# Refining a nanobody against a C-type cytochrome

The starting design was a nanobody (VHH) whose three binding loops, CDR1 to CDR3, rested against a largely helical surface of the target, a C-type cytochrome from a Gemmatimonadota bacterium. All structures and binding outcomes here were computed rather than measured.

Target sequence: MKRVACLSLVSALACANESPGPSPAETLALDTLRTAEAAYDPAAFDSISWENPAAANERGAVVFRFSCEKCHGPRGYGDGGFVSRGDTVRPPSFRESDWRFVEDHEGLRRHIFVGTADGMPHWGLEGLKPRDVDAVAHYLREGLRTTS

Starting binder sequence: EVQLQASGGGLVQAGGSLRLSCAASGRTRDIAAVAWFRQAPGKEREFVTAIRWLDDRTSYTDSVKGRFTISRDNAKNTVYLEMNSLKPEDTAVYYCATLNNGLWRLALRPDEYDYWGQGTQVTVSS

Residues were numbered sequentially along each chain, without an antibody scheme. In the binder's CDR1, R29 lay against target R65, with which D30 formed a salt bridge. In CDR2, W53 and L54 covered a hydrophobic patch of target V62, V63 and F66, while binder R52 hydrogen-bonded to the backbone of target E126. In CDR3, the G102 backbone bonded to target K70, W104 rested on target W123 and E126, and R105 formed a salt bridge with that glutamate.

Each mutant was built from, and compared with, the best design so far, called the template.

## 1. I31->V and R105->N

Binder I31 grazed target F66, and binder R105 paired with target E126. Together, I31->V and R105->N were likely a wash for predicted binding, and the template stayed unchanged. V31 made no steady contact, but N105 lay against target E126 and hydrogen-bonded to it, perhaps offsetting the lost salt bridge.

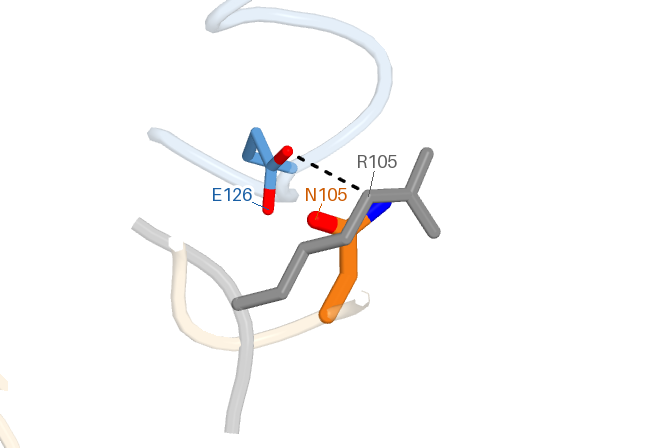
R105->N beside target E126, with the old side chain gray, the new one orange and the target blue. Dashes in these pictures mark polar contacts in a single prediction; the text goes by what most predictions agree on, which may be fewer bonds.

## 2. G102->L

Binder G102 met target K70 through its backbone. After G102->L, the predicted affinity was far lower. No reliable pose emerged, so new contacts could not be read, but this part of CDR3 may have needed glycine's small size or backbone freedom.

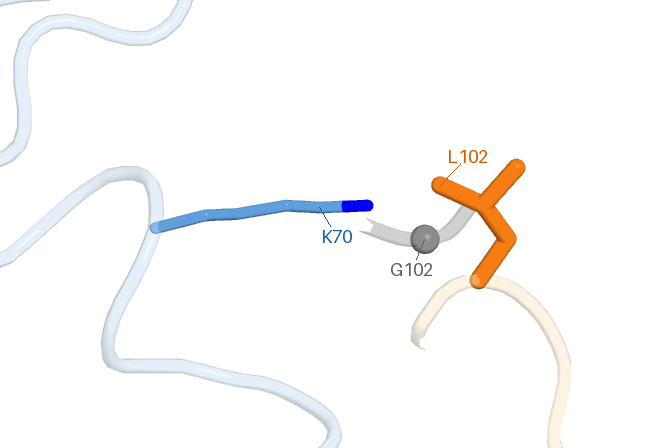
G102->L beside target K70.

## 3. L54->F and N101->Q

Binder L54 sat on target V62, V63 and F66, while binder N101 brushed target K70 and F82. Introducing L54->F and N101->Q gave much looser predicted binding. The complex could not be modelled confidently. Either larger side chain might have crowded the interface, but their effects were not separated.

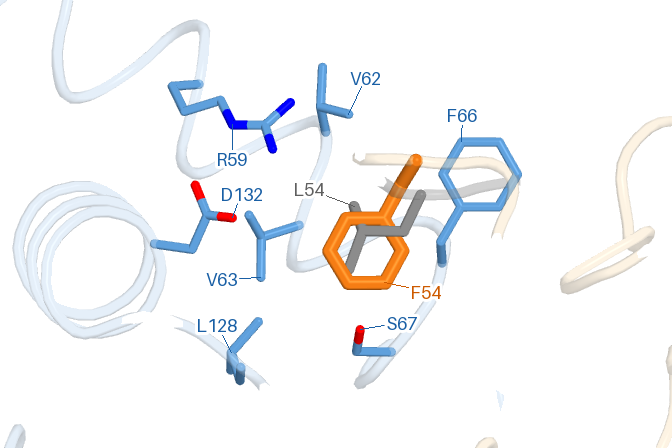
L54->F among target residues including V62, V63 and F66.

## 4. D111->E

D111, in the binder's CDR3, had no lasting contact with the target. With D111->E present, the binder's hold was predicted to tighten, and this mutant became the template. E111 made no steady contact either, although binder R105 now reached target L125. The longer acidic side chain may have adjusted the loop indirectly.

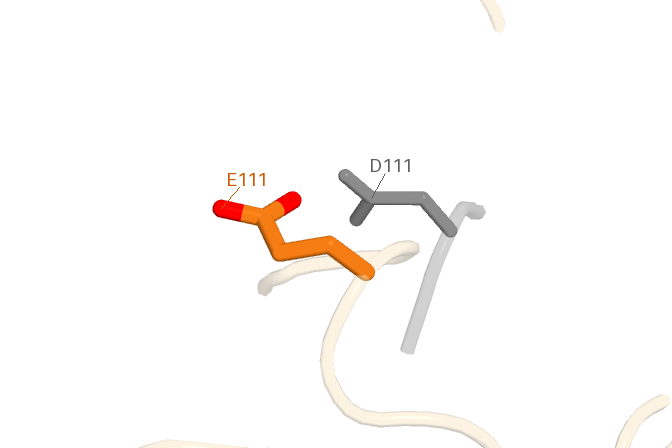
D111->E, with no target residue close enough to draw.

## 5. L99->Q

Binder L99, early in CDR3, also lacked a steady target contact. The L99->Q mutant was expected to bind less avidly than the template. The pose shifted, parting binder R29 from target R65 and E69, and binder L103 from target E126. Leucine may have supported the loop in a way that polar glutamine could not.

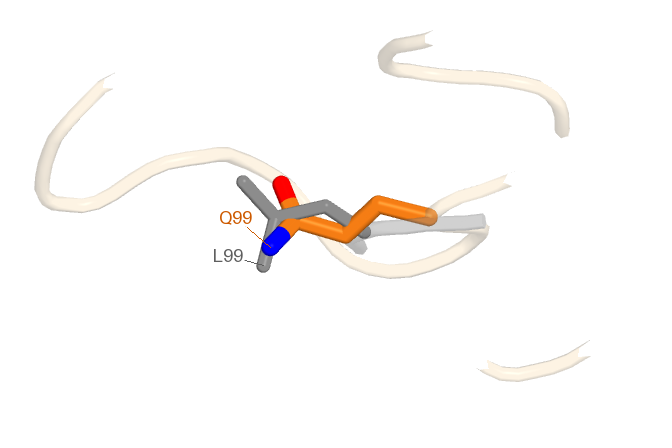
L99->Q, with no target residue within drawing range.

## 6. N100->Q and L103->P

In CDR3, N100 lightly touched target K70, and L103 lay against target P121 and E126. When the binder underwent N100->Q and L103->P, its complex was predicted to form far less readily. Without a dependable pose, the loss could not be traced to either the longer amide or the proline.

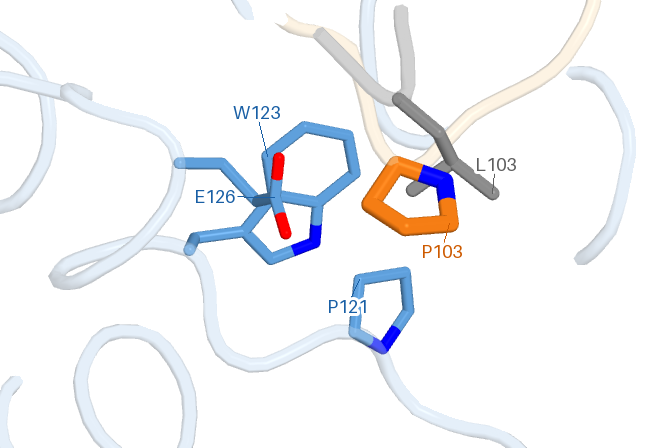
L103->P beside target P121, W123 and E126.

## 7. D56->G

Binder D56 sat in CDR2 without consistently touching the target. D56->G was likely a large setback for predicted binding. No trustworthy pose was found. Glycine allows many backbone conformations, so it may have loosened the loop carrying binder W53 and L54.

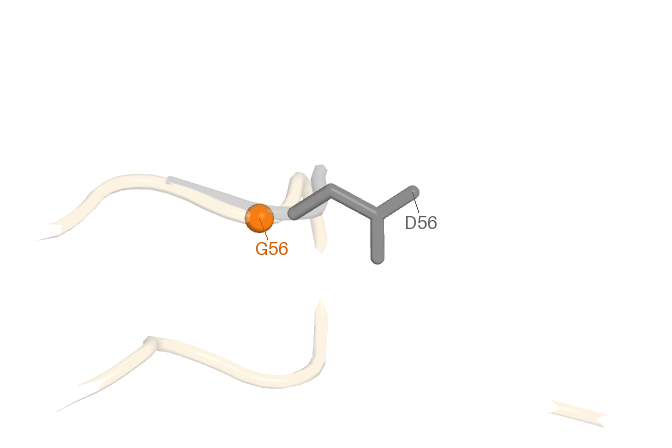
D56->G, with no target residue near enough to show.

## 8. G102->N

In the current template, binder G102 only skimmed target W123 and E126. After G102->N, the computed affinity was much lower, and the binder could not be placed with confidence. A polar side chain had now fared like a hydrophobic one, suggesting that space or backbone geometry mattered more than polarity.

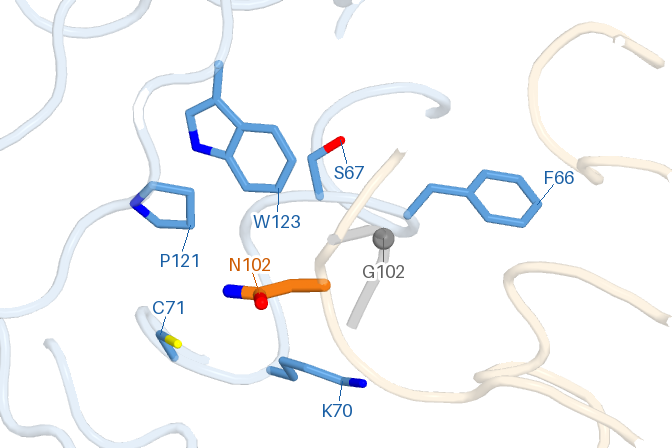
G102->N among target residues including F66, K70 and W123.

## 9. L103->P and L108->P

Binder L103 rested on target P121 and E126, whereas L108, further along CDR3, had no steady target partner. Introducing L103->P and L108->P gave tighter predicted binding, and both substitutions joined D111->E in the template.

In a shifted pose, P103 lay against target F82 and P121. Binder N101 and G102 formed backbone-to-backbone hydrogen bonds with target K70 and F66, respectively. Target F66 gained binder A32 and lost binder L54, while binder R29 left target R65 and E69.

Proline restricts the backbone and may have held CDR3 in a better-fitting shape, although neither substitution could be credited alone. L103->P had also appeared in mutant 6, so that loss probably involved N100->Q or the absence of L108->P.

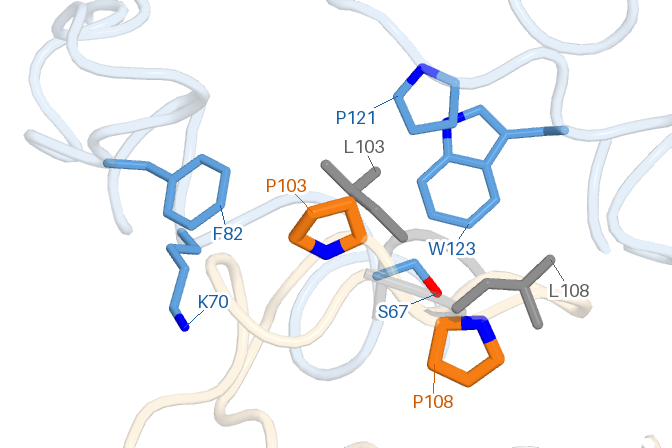
L103->P and L108->P, with the old binder laid onto the new pose, near target residues including K70, F82 and P121.

## 10. W53->I and W104->V

Binder W53 leaned on target F66. Binder W104 hydrogen-bonded to target S67 and nestled among target S67, W123, E126 and L128. With W53->I and W104->V present, the hold was predicted to loosen. I53 still met target F66, but V104 only grazed target W123 and E126, and binder N101 lost its bond to target K70. Valine was plausibly too small, though it was not tested alone.

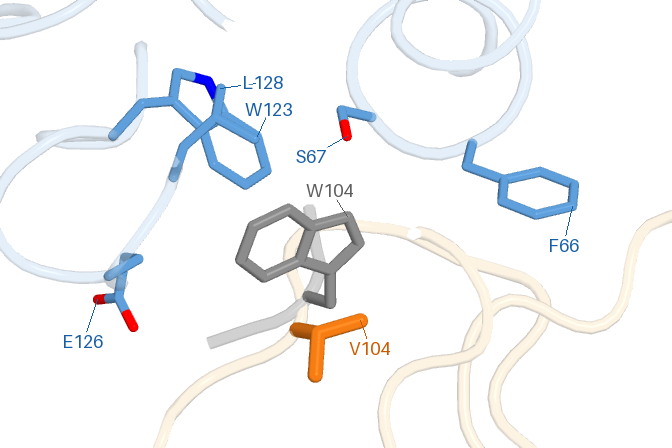
W104->V beside target F66, S67, W123, E126 and L128.

## 11. R109->L

R109, in the binder's CDR3, lay against target R85 despite their shared positive charge. The R109->L mutant was expected to bind less avidly than the template. L109 scarcely reached that arginine, binder W53 left target F66, and binder W104 left target S67. The long arginine's packing may have outweighed the repulsion.

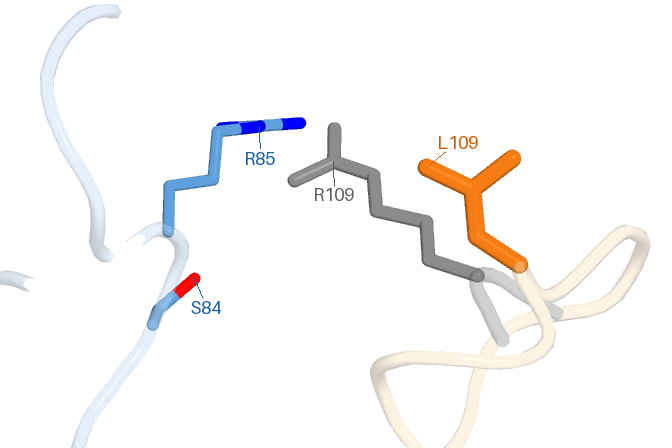
R109->L beside target S84 and R85.

## 12. D56->G and N100->Q

Binder D56 still had no steady target contact, while the backbone of binder N100 bonded to target K70. When the binder underwent D56->G and N100->Q, the complex was predicted to form much less readily. Q100 kept that bond, but binder N101 lost its own, and binder W53 left target F66. Given its effect on the earlier template, D56->G alone might have explained the loss.

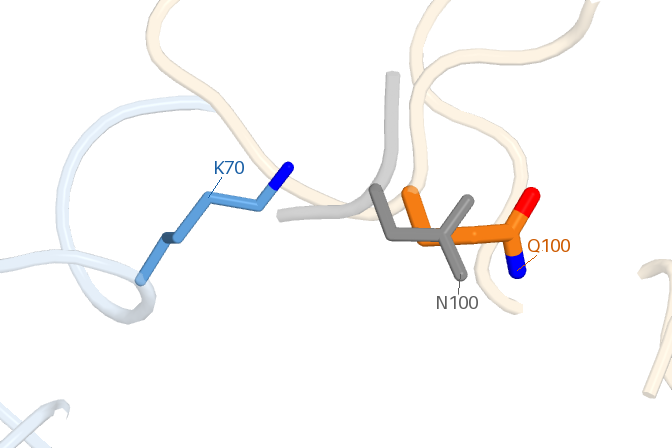
N100->Q beside target K70.

## 13. W53->L and W104->F

Binder W53 covered target F66, and binder W104 occupied the site around target S67 and W123. Together, W53->L and W104->F were likely a major setback for modelled binding. Both new side chains made only glancing contacts, and binder P103 lost target F82. Phenylalanine is smaller than tryptophan and lacks its hydrogen-bond donor, but either substitution could have contributed.

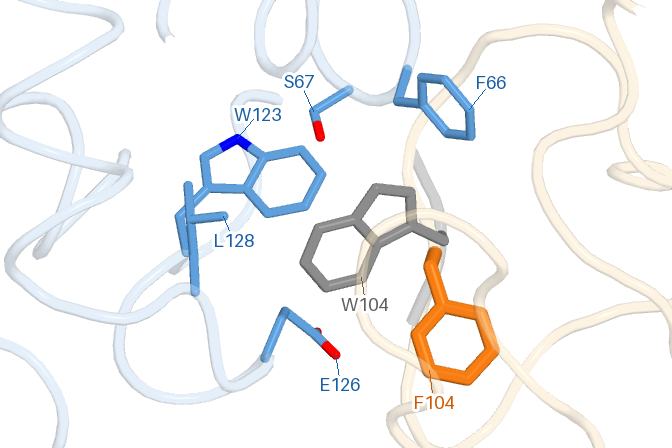
W104->F beside target F66, S67, W123, E126 and L128.

## 14. G102->Y and R109->K

Binder G102 bonded to the backbone of target F66, and binder R109 rested on target R85. After G102->Y and R109->K, the predicted affinity was far lower. No convincing pose remained. Tyrosine's bulk fitted the earlier signs that this position needed glycine, although lysine could not be cleared.

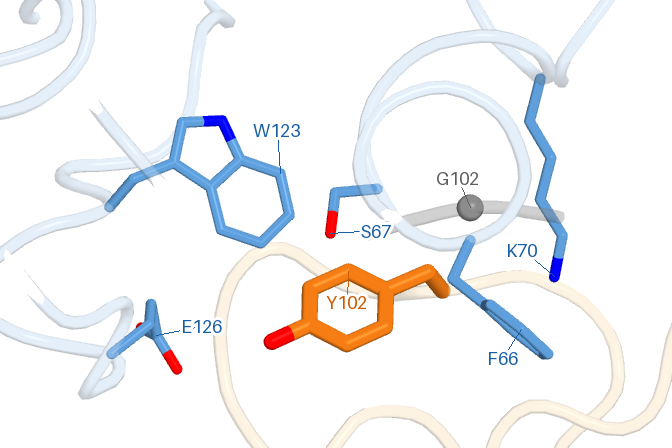
G102->Y among target residues including F66, K70 and W123.

## 15. N101->G and E112->F

In CDR3, N101 shared a backbone hydrogen bond with target K70, and E112 touched target F82. Introducing N101->G and E112->F gave much looser predicted binding. Both positions kept their partners, but binder G102 and R52 lost their hydrogen bonds to target F66 and G127, respectively. Added flexibility or aromatic bulk may have disturbed the loops.

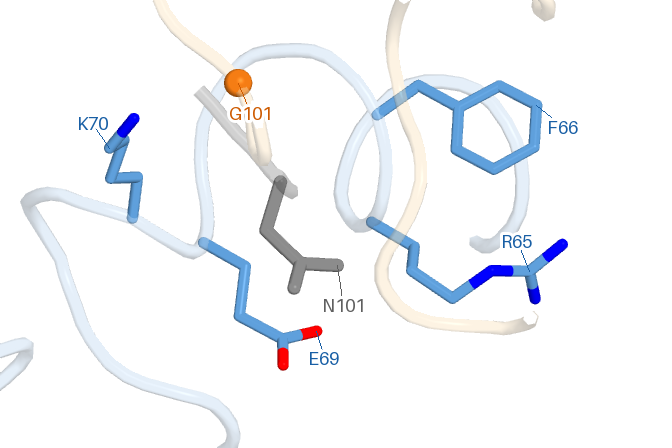
N101->G beside target R65, F66, E69 and K70.

## 16. W104->I

Binder W104 contacted target S67, W123, E126 and L128. The W104->I mutant was expected to bind far less avidly than the template. I104 merely brushed target F66, W123 and E126, and binder N101 lost its bond to target K70. This substitution isolated the tryptophan, suggesting that hydrophobicity alone could not replace its broad, hydrogen-bonding ring.

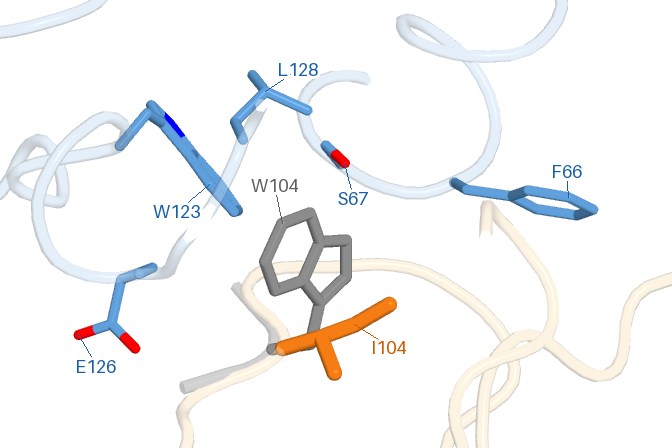
W104->I beside target F66, S67, W123, E126 and L128.

## What the predictions favored

The best design was mutant 9, carrying L103->P, L108->P and D111->E. It was predicted to bind far better than the starting design, with moderate confidence in the modelled interface.

Final binder sequence: EVQLQASGGGLVQAGGSLRLSCAASGRTRDIAAVAWFRQAPGKEREFVTAIRWLDDRTSYTDSVKGRFTISRDNAKNTVYLEMNSLKPEDTAVYYCATLNNGPWRLAPRPEEYDYWGQGTQVTVSS

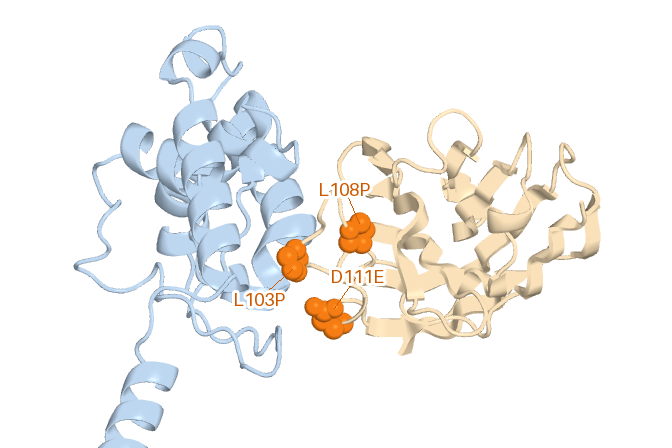
The final complex, with the target pale blue, the binder pale orange, and L103->P, L108->P and D111->E as orange spheres.

The predictions favored an interface led by CDR3. Its backbone at positions 100 to 102 hydrogen-bonded to target K70 and F66, with glycine preferred at 102. Tryptophan at binder position 104 filled the site around target S67, W123, E126 and L128, and arginine at binder position 109 reached target R85. The binder also benefited from the proline pair at 103 and 108, and from glutamate at 111. Alongside, hydrophobic binder A32, W53 and L54 covered target V62, V63 and F66, while binder R52, R105 and L106 engaged target E126.

The predictions disfavored adding a side chain at binder G102, shrinking W104, or replacing R109 with leucine despite the neighboring like charge. They also disfavored D56->G and L99->Q, at binder positions that made no steady target contact but may have kept the binding loops in shape.